# Substitutions in a nanobody directed at a RidA family protein

The target, a RidA family protein from Myxococcia: MQTQYDDWHIAPGLLVGDTLYCSGQIGIGPDGSLSSDPATQFAQAFETVGKILEAAGGGFEDIVEISSFHIDLLDHMETFTKTRAHYIQKPYPAETAVGVAELGIPGALVEIKATAVLQGSQE

The starting nanobody, numbered sequentially rather than by an antibody scheme: EVQLVESGGGLVQAGGSLRLSCVASGIDIDGNFLAWYRQPPGNERDWVATISNGYRRYADSVKGRFTVSRDNAKNTLYLQMNSLEPEDTATYYCWDLIRDIWGQGTLVTVSS

Here is the predicted structure of the unmutated complex.
């Protein structure tokens, strides 16, 4: 998230009232590496989204909409669906998943963008 | 180099107040996504409050008693804690989401 903010001038998350806008996240791990294993990349992308949610006191259950952008979506669909099931619980968000020609980082297989409506009250 | 340093913790009686400070260096806290967490003795870290883009959120257990704020000129995040209860006893940490860094923590002990 630091590179996204410092170098690309993109907020990883933006809070407006009770709505949290998460910028798209790819599967770069805590060590800054991008795994060649699709399951690992997909999990890391969700973990980063989860970190943004946690920073606002939310969780995956607060997500109302997800968009995912994939390299070779049909080849990876089963793996992505299995990975997502560990993070996305009822009630399920509105969702779009599409294949794209490329993502902004070489070797990236997925980019996940989420919007959450946080429960509880702001002051 | 980026650092967060908490201070202001201590021993206080129930019903009392404390103000915690988190001084940032190496970054500008304006526009950042900043949070307070606390770790009660023997328990996991719990979210307390967040400030981002002028919006503030609080855990239900502290709402109405705690206030998060920041002073951009001093590059400092604050947590004003009022009406303290023994259940508020914990080590309090500040966290910067963007850099995924934590302070070292400041201990708050609330005695009955």
């Amino acid at each position: 998230m630091q590179t996204q903010y410092d170098d690309w001038h993109i907020a990883p998350g933006l809070l407006v009232g009770d709505t949290l806008y998460c910028s798209g996240q790819i599967g770069i791990g805590p060590d800054g590496s991008l795994s060649s294993d699709p399951a690992t990349q997909f999990a890391q992308a969700f973990e980063t989204v989860g970190k943004i949610l946690e920073a606002a006191g939310g969780g995956f259950e607060d997500i109302v909409e997800i968009s995912s952008f994939h390299i070779d979506l049909l080849d990876h669909m089963e793996t992505f669906t299995k990975t997502r099931a560990h993070y996305i619980q009822k009630p399920y968000p509105a969702e779009t998943a599409v294949g794209v020609a490329e993502l902004g980082i070489p070797g990236a297989l997925v980019e996940i963008k989420a919007t959450a409506v946080l429960q509880g009250s702001q002051e | 180099e980026v650092q967060l340093v908490e201070s202001g913790g201590g021993l206080v009686q129930a019903g009392g107040s404390l103000r915690l400070s988190c001084v940032a260096s190496g970054i500008d806290i304006d526009g950042n996504f900043l949070a307070w967490y606390r770790q009660p003795p023997g328990n996991e870290r719990d979210w307390v409050a967040t400030i981002s883009n002028g919006y503030r959120r609080y855990a239900d257990s502290v709402k109405g008693r705690f206030t998060v704020s920041r002073d951009n000129a001093k590059n400092t995040l604050y947590l004003q804690m009022n009406s303290l209860e023994p259940e508020d006893t914990a080590t309090y940490y500040c966290w910067d989401l963007i850099r995924d860094i934590w302070g070292q923590g400041t201990l708050v002990t609330v005695s009955s």

Every structure and every effect on binding described here was predicted by a model, not measured.

## Round 1: Ser52Lys and Tyr55Arg

We began with Ser52Lys and Tyr55Arg in the nanobody's CDR2, and the modelled interface deteriorated sharply. Ser52 had rested on target Leu15, and Tyr55 along the target strand at Leu15 and Val16, out to Gly17. Long, charged side chains may suit that largely nonpolar surface poorly, but the model could not place the variant reliably, so we had no new contacts to inspect.

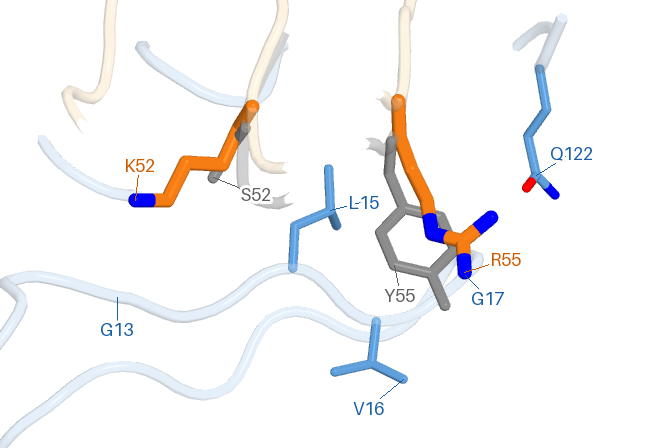
Ser52Lys and Tyr55Arg near target Leu15, Val16 and Gly17, with old side chains gray, new ones orange and target residues blue. Throughout, dashed lines are the polar contacts of just the one model drawn; the text goes by what most predictions agree on, which may be fewer bonds.

## Round 2: Leu97Trp and Arg99Ala

With Leu97Trp and Arg99Ala in CDR3, the nanobody was less likely to bind, by the model. Leu97 had touched target Met1, Lys51, Ile52 and Ala55. Tryptophan kept Lys51 and Ile52 but traded the others for Pro12 and Thr48. Alanine, meanwhile, gave up arginine's salt bridge to target Asp6 and made no lasting contact. Either the shifted packing or the missing charge pair could have been costly.

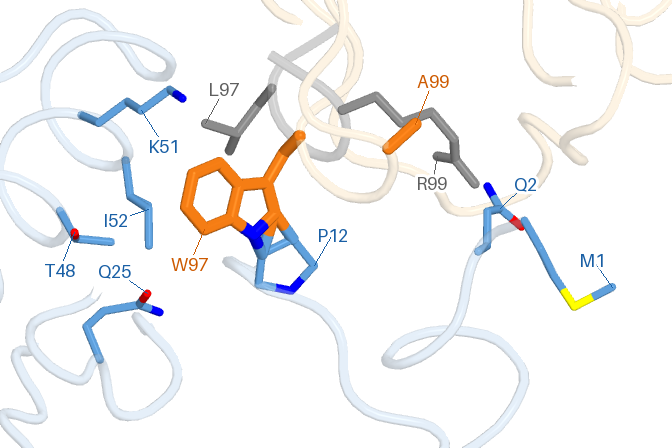
Leu97Trp and Arg99Ala, with target Met1, Pro12, Thr48, Lys51 and Ile52.

## Round 3: Tyr55Asn, Arg56Lys and Leu97Phe

The modelled interface deteriorated under Tyr55Asn, Arg56Lys and Leu97Phe. Asn55 hydrogen-bonded to the backbone of target Leu15 but fell short of Val16 and Gly17, which tyrosine had covered. Position 56 stayed peripheral, and Phe97 kept leucine's partners while adding target Pro12. Reduced coverage of the strand was a plausible cause, although the nanobody's Trp95 and Asp100 also stopped packing against target Lys51.

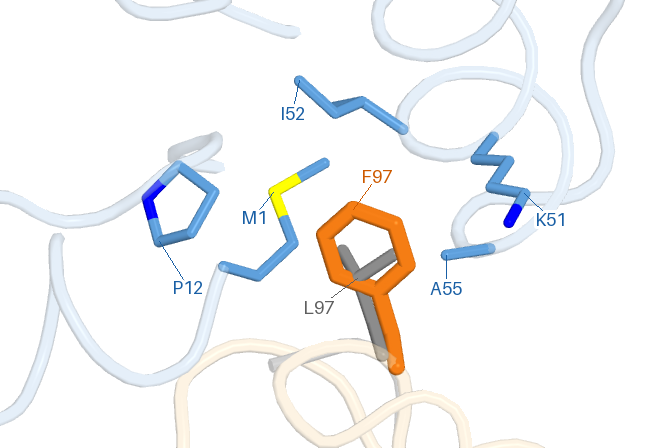
Leu97Phe among target Met1, Pro12, Lys51, Ile52 and Ala55.

## Round 4: Arg57Trp and Trp95Gln

Arg57Trp and Trp95Gln made the nanobody far less likely to bind, by the model, and left its position uncertain. Consider what Arg57 had been doing: it lay against target Leu15 and Leu118 while hydrogen-bonding to the backbones of Ala56 and Gln119. Tryptophan could hardly reproduce that combination. Gln95 also removed a broad ring from the target helix at Lys51 and Ala55.

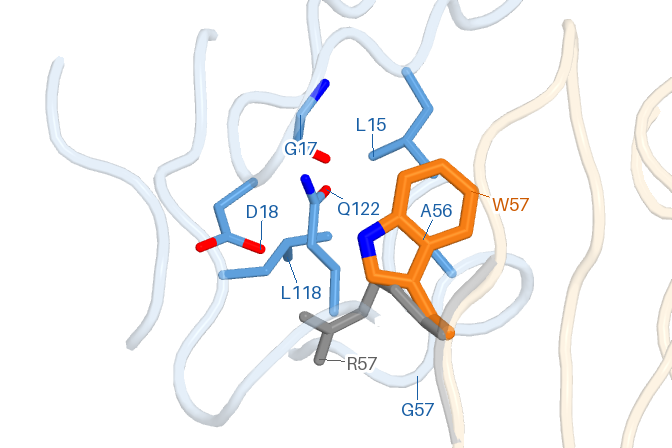
Arg57Trp laid onto the baseline's pose, near target Leu15, Ala56 and Leu118.

## Round 5: Ala35Ile and Thr50Ile

Next came Ala35Ile and Thr50Ile, and the modelled interface deteriorated severely. No dependable pose remained. Ala35 had only grazed target Ala55, while Thr50 had hydrogen-bonded to that residue's backbone and touched Ala56. Isoleucine has no hydroxyl for such a bond, and extra bulk at both positions may have crowded the end of the helix.

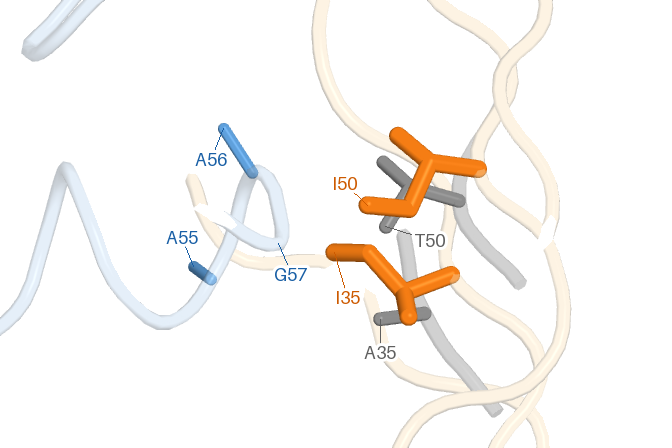
Ala35Ile and Thr50Ile beside target Ala55, Ala56 and Gly57.

## Round 6: Phe33Tyr, Ser52Tyr and Asn53Tyr

After Phe33Tyr, Ser52Tyr and Asn53Tyr, binding was much less likely, by the model, which settled on no convincing complex. Phe33, in CDR1, had occupied a nonpolar patch formed by target Gly13, Leu20, Ala55 and Ala56. Ser52 and Asn53 had sat close to the target strand, with Asn53 bonding to the Leu15 backbone. There may have been too little room for the tyrosines.

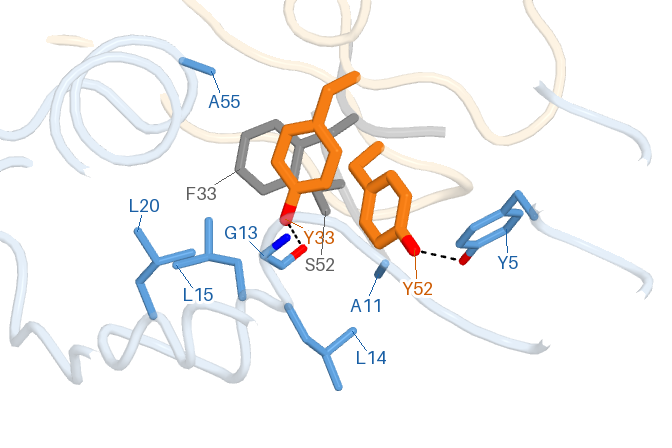
Phe33Tyr and Ser52Tyr, with target Gly13, Leu14, Leu15, Leu20 and Ala55.

## Round 7: Asp30Phe and Ile98Trp

Asp30Phe and Ile98Trp left the modelled interface about as good as before. Position 30 went from brushing target Tyr5 to having no steady partner. Trp98 kept isoleucine's packing on target Tyr5 and Pro12, added Ala11 and bonded to the Gly13 backbone, while the main-chain bond to Gln2 disappeared. Gains and losses may have cancelled, and the starting design remained the baseline.

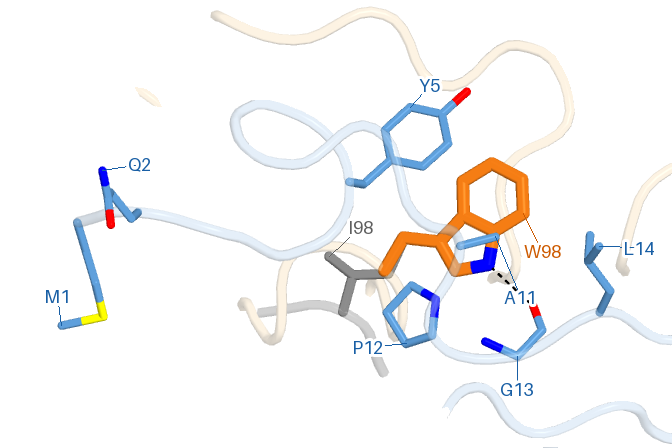
Ile98Trp near target Gln2, Tyr5, Ala11, Pro12 and Gly13.

## Round 8: Tyr55Asp and Ile98Lys

Under Tyr55Asp and Ile98Lys, the modelled interface deteriorated drastically, with no trustworthy placement. Aspartate put a short, charged group where a ring had covered target Leu15, Val16 and Gly17. Lysine replaced the isoleucine beside target Tyr5 and Pro12. We could not separate the two, but this was another poor prediction following the loss of the ring at 55.

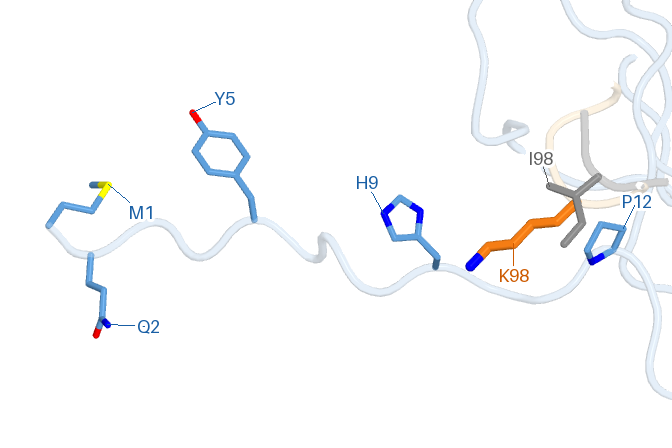
Ile98Lys with target Met1, Gln2, Tyr5 and Pro12.

## Round 9: Phe33Tyr and Asp100Gly

The nanobody carrying Phe33Tyr and Asp100Gly was far less likely to bind, by the model, and could not be docked with confidence. Tyrosine added a hydroxyl to a ring that had faced the nonpolar patch around target Leu20, perhaps leaving it without a partner. Glycine removed the salt bridge to target Lys51 and may also have loosened CDR3.

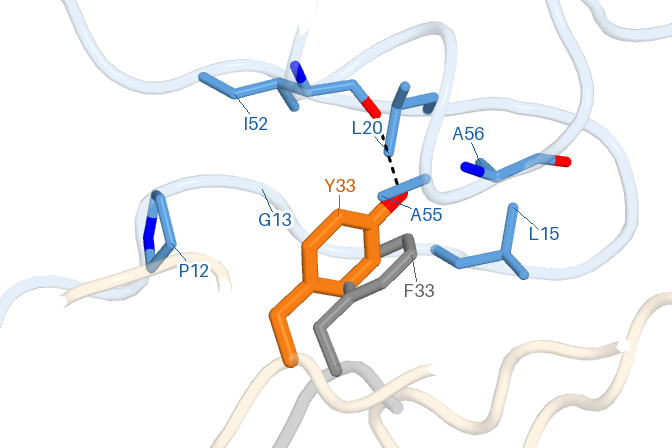
Phe33Tyr near target Gly13, Leu20, Ala55 and Ala56.

## Round 10: Phe33Tyr and Arg57His

Pairing Phe33Tyr with Arg57His caused a steep deterioration of the modelled interface. Again the pose was unresolved. Histidine is probably too short to bridge the backbones of target Ala56 and Gln119 as arginine had. Notice, though, that each substitution hit a position already changed in other unfavorable variants, so either could have been responsible.

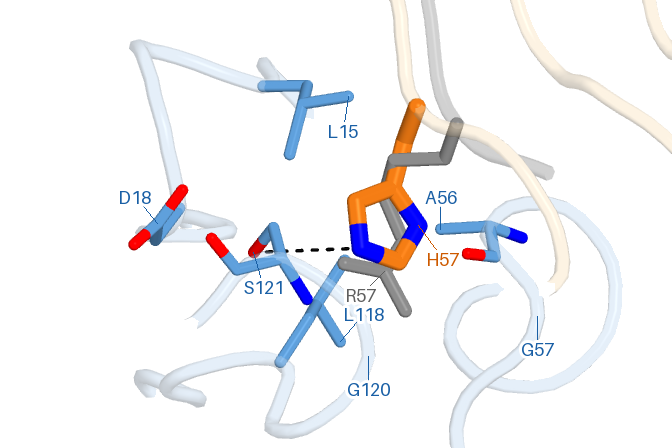
Arg57His near target Leu15, Ala56 and Leu118.

## Round 11: Asn53Val and Arg57Ile

By the model, Asn53Val and Arg57Ile made binding much less likely, and no credible arrangement emerged. Both replaced polar side chains with branched hydrocarbons. These might still pack near target Leu14 and Leu15, but neither side chain could hydrogen-bond to the target backbone at Leu15, Ala56 or Gln119. Nonpolar packing alone was apparently insufficient here.

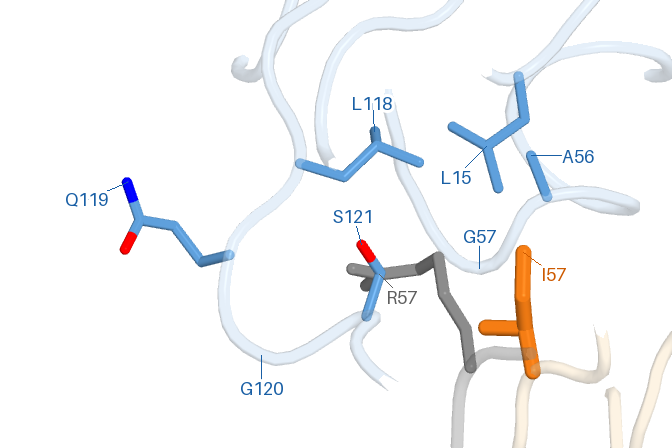
Arg57Ile with target Leu15, Ala56, Leu118 and Gln119.

## Round 12: Asn53Ser, Leu97Tyr and Asp100Val

We then saw Asn53Ser, Leu97Tyr and Asp100Val, with which the modelled interface deteriorated greatly. Serine shortened the residue that had bonded to target Leu15, tyrosine brought bulk and a hydroxyl toward target Ile52 and Ala55, and valine removed the charge opposite target Lys51. Without a reliable structure, these remained only candidate explanations.

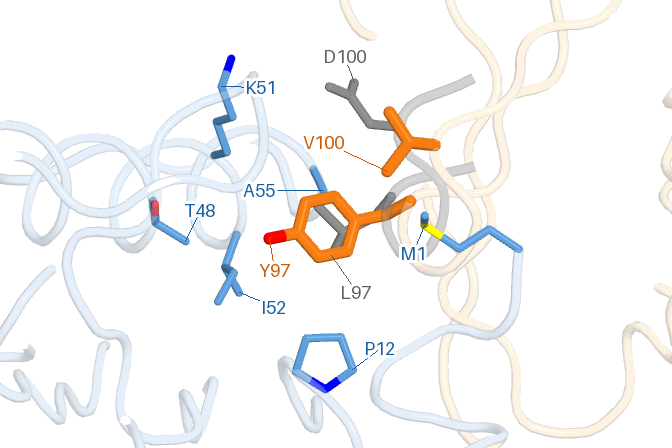
Leu97Tyr and Asp100Val near target Lys51, Ile52 and Ala55.

## Round 13: Asp30Arg and Asp100Trp

Asp30Arg and Asp100Trp lowered the likelihood of binding, by the model. Arg30 merely skimmed target Tyr5, as aspartate had. Trp100 spread over target Thr48, Lys51 and Ile52 but could not form the salt bridge, and the nanobody's Tyr37 lost its bond to the target Glu54 backbone. The wider packing seemed not to make up for those polar interactions.

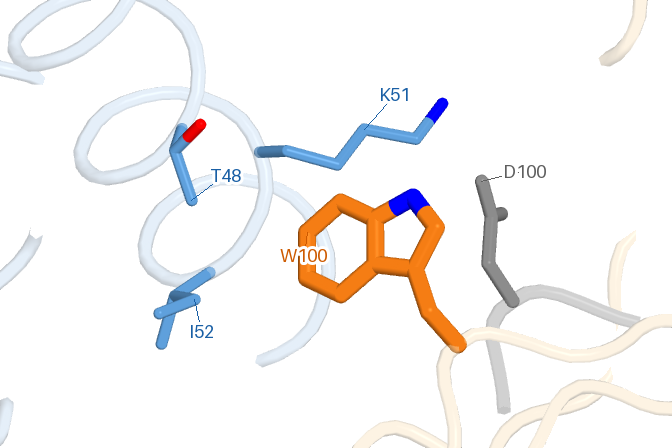
Asp100Trp against target Thr48, Lys51 and Ile52.

## Round 14: Gly31Asp and Arg56Gln

With Gly31Asp and Arg56Gln, the modelled interface was essentially unchanged. Before and after, position 31 only grazed target Tyr5, and position 56 only grazed target Gln122 and Glu123. Both lay at the rim, which probably explained the indifference to charge. The baseline was still the starting design.

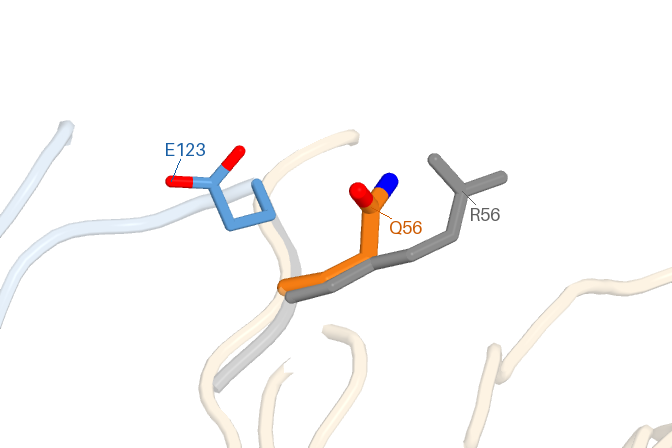
Arg56Gln near target Glu123.

## Round 15: Arg56Gln and Ile98Asn

Arg56Gln together with Ile98Asn improved the modelled interface, and this variant became the baseline. Gln56 made no persistent contact. Asn98 stayed against target Tyr5 and Pro12 but lost the main-chain bond to Gln2. Elsewhere, the nanobody's Trp47 and Ser52 gained bonds to the backbones of target Ala55 and Leu15, respectively, while Tyr37 lost its bond to target Glu54.

Arg56Gln had been part of a neutral pair, which pointed tentatively to Asn98, but the contacts offered no clear explanation.

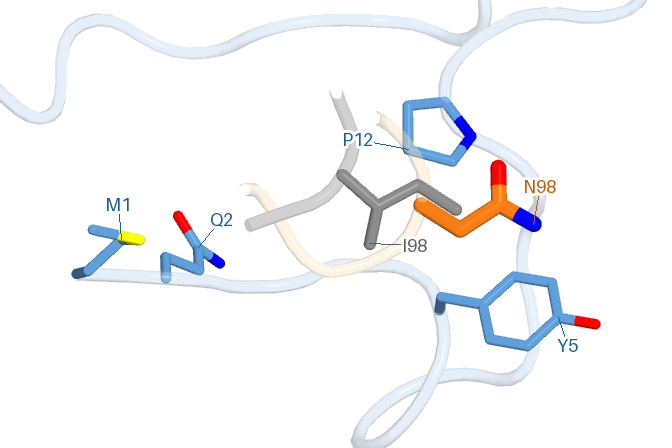
Ile98Asn with target Met1, Gln2, Tyr5 and Pro12.

## Round 16: Phe33Leu and Ser52Asn

Adding Phe33Leu and Ser52Asn made the nanobody more likely to bind, by the model, and both were carried forward. Leu33 touched only target Ala55, much less than phenylalanine had, while Asn52 preserved serine's packing and backbone bond at target Leu15.

Around them, the nanobody's Tyr37, Thr50 and Leu97 regained contact with target Glu54, Ala56 and Ala55, respectively. Its Trp47 lost the bond to target Ala55, and Arg57 lost a salt bridge to target Asp18. Perhaps the smaller residue at 33 let the helix settle better, though we never saw it changed alone.

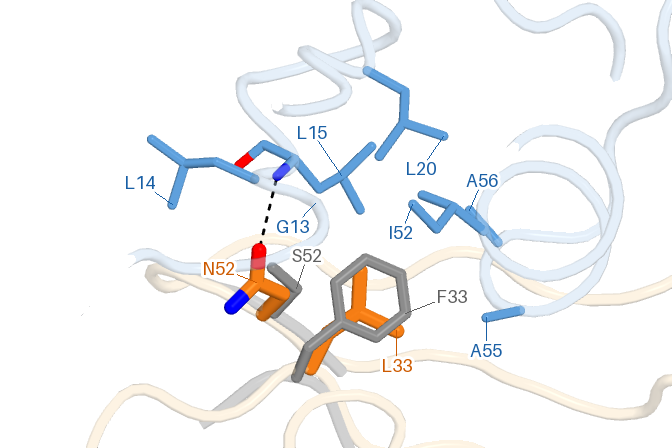
Phe33Leu and Ser52Asn, with target Gly13, Leu15, Leu20, Ala55 and Ala56.

## Round 17: Leu97Thr, Asn98Lys and Arg99Leu

Leu97Thr, Asn98Lys and Arg99Leu left the nanobody about equally likely to bind, by the model, so the baseline stood. Thr97 kept target Pro12 but let go of Ile52 and Ala55. Leu99 lost the salt bridge to target Asp6, and Lys98 formed one instead, which may have compensated. Lysine at 98 was therefore tolerable in this setting, casting more suspicion on Tyr55Asp in round 8.

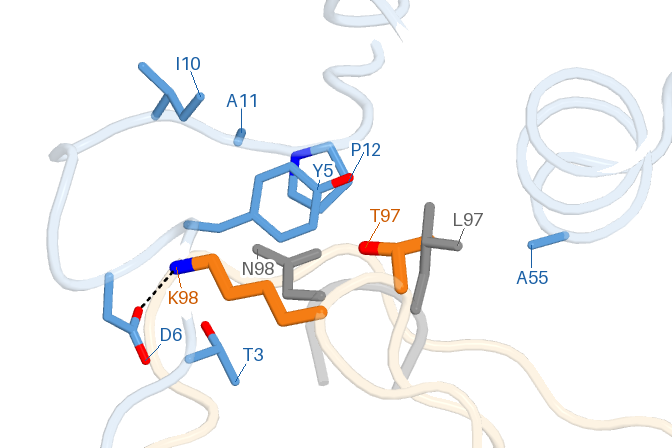
Leu97Thr and Asn98Lys near target Tyr5, Asp6, Pro12 and Ala55.

## Round 18: Asn32Ser, Tyr55Trp and Arg99Tyr

The modelled interface improved with Asn32Ser, Tyr55Trp and Arg99Tyr, and all three entered the baseline. Ser32 just brushed target Tyr5. Trp55 covered target Leu15, Val16 and Gly17, as tyrosine had, although the nanobody's Asn53 lost its bond to Leu15.

Tyr99 exchanged the salt bridge to target Asp6 for a hydrogen bond and extended its packing to Met1, Thr3 and Tyr5. A ring with a polar tip plausibly suited that mixed surface, but the gain belonged to the set.

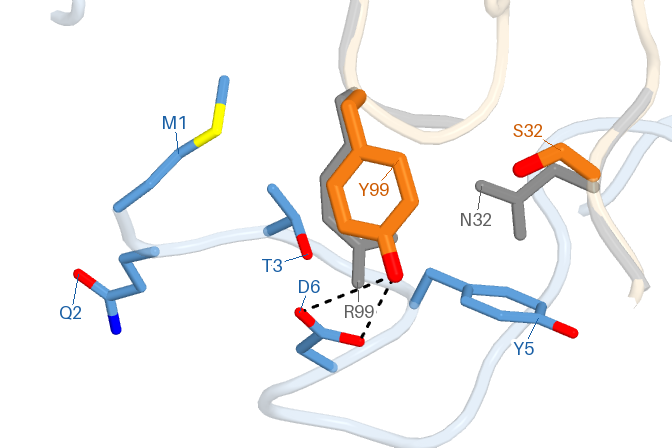
Arg99Tyr and Asn32Ser, with target Met1, Thr3, Tyr5 and Asp6.

## Round 19: Arg57Gly and Leu97Met

Arg57Gly and Leu97Met left the nanobody far less likely to bind, by the model, with no well-defined pose, and neither was kept. Methionine was a fairly conservative replacement beside target Pro12, Ile52 and Ala55. Glycine removed the entire side chain that had reached target Leu15, Ala56, Leu118 and Gln119, making it the likelier cause.

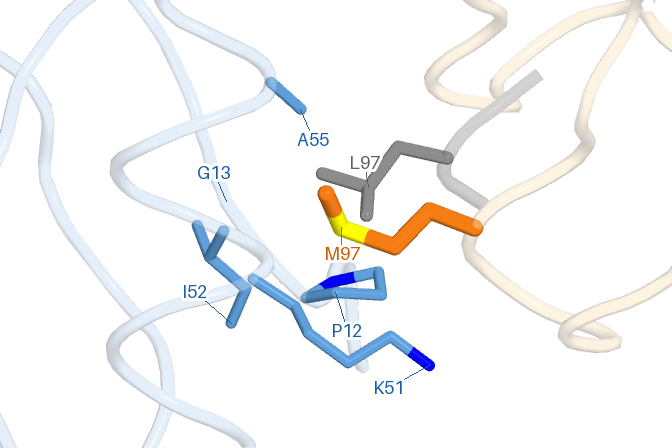
Leu97Met near target Pro12, Ile52 and Ala55.

## The best design

The best design came from round 18: EVQLVESGGGLVQAGGSLRLSCVASGIDIDGSLLAWYRQPPGNERDWVATINNGWQRYADSVKGRFTVSRDNAKNTLYLQMNSLEPEDTATYYCWDLNYDIWGQGTLVTVSS

It carried Asn32Ser, Phe33Leu, Ser52Asn, Tyr55Trp, Arg56Gln, Ile98Asn and Arg99Tyr. By the model, it was far more likely to bind than the starting nanobody, and its interface was predicted with confidence.

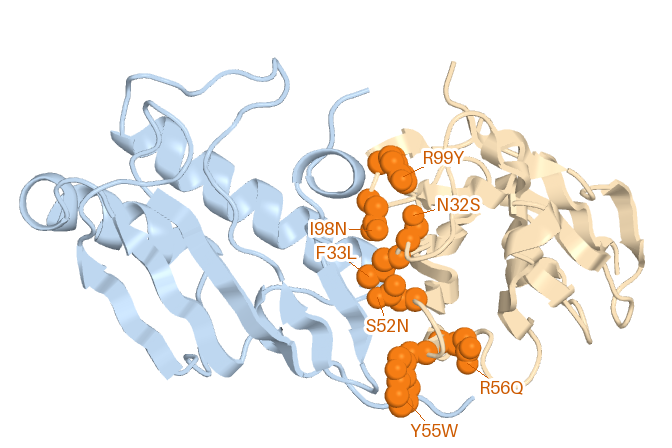
The final complex, with the target pale blue, the nanobody pale orange and side chains that differ from the start as orange spheres.

## What this target wants from a binder

So what did the predictions favor? Since substitutions always came in groups, each preference is an inference.

Along the target's Leu15 to Gly17, they favored a broad aromatic at nanobody position 55 and a compact polar residue at 52 that could bond to the backbone. At 57 they favored arginine, which combined packing with bonds to target Ala56 and Gln119. Every variant that replaced it fared far worse in the model.

Against the target helix from Lys51 to Ala56, they favored moderate nonpolar side chains such as leucine at 33 and 97, and aspartate at 100 opposite Lys51. The nanobody's Tyr37 and Thr50 supplied backbone hydrogen bonds, and its Trp47 and Trp95 supplied packing.

Near the target's N-terminus, the best design placed asparagine at 98, a fairly tolerant position, and tyrosine at 99, which packed widely while retaining a polar link to target Asp6.

The predictions argued against tyrosine at 33, aromatics at 97, long or bulky residues at 52, loss of the ring at 55 and loss of the acid at 100. Replacing Asn53 also accompanied poor outcomes, although it made no steady contact in the best design. Touching more of the target was not enough by itself: the favored designs paired well-fitting side chains with hydrogen bonds to the target's exposed backbone.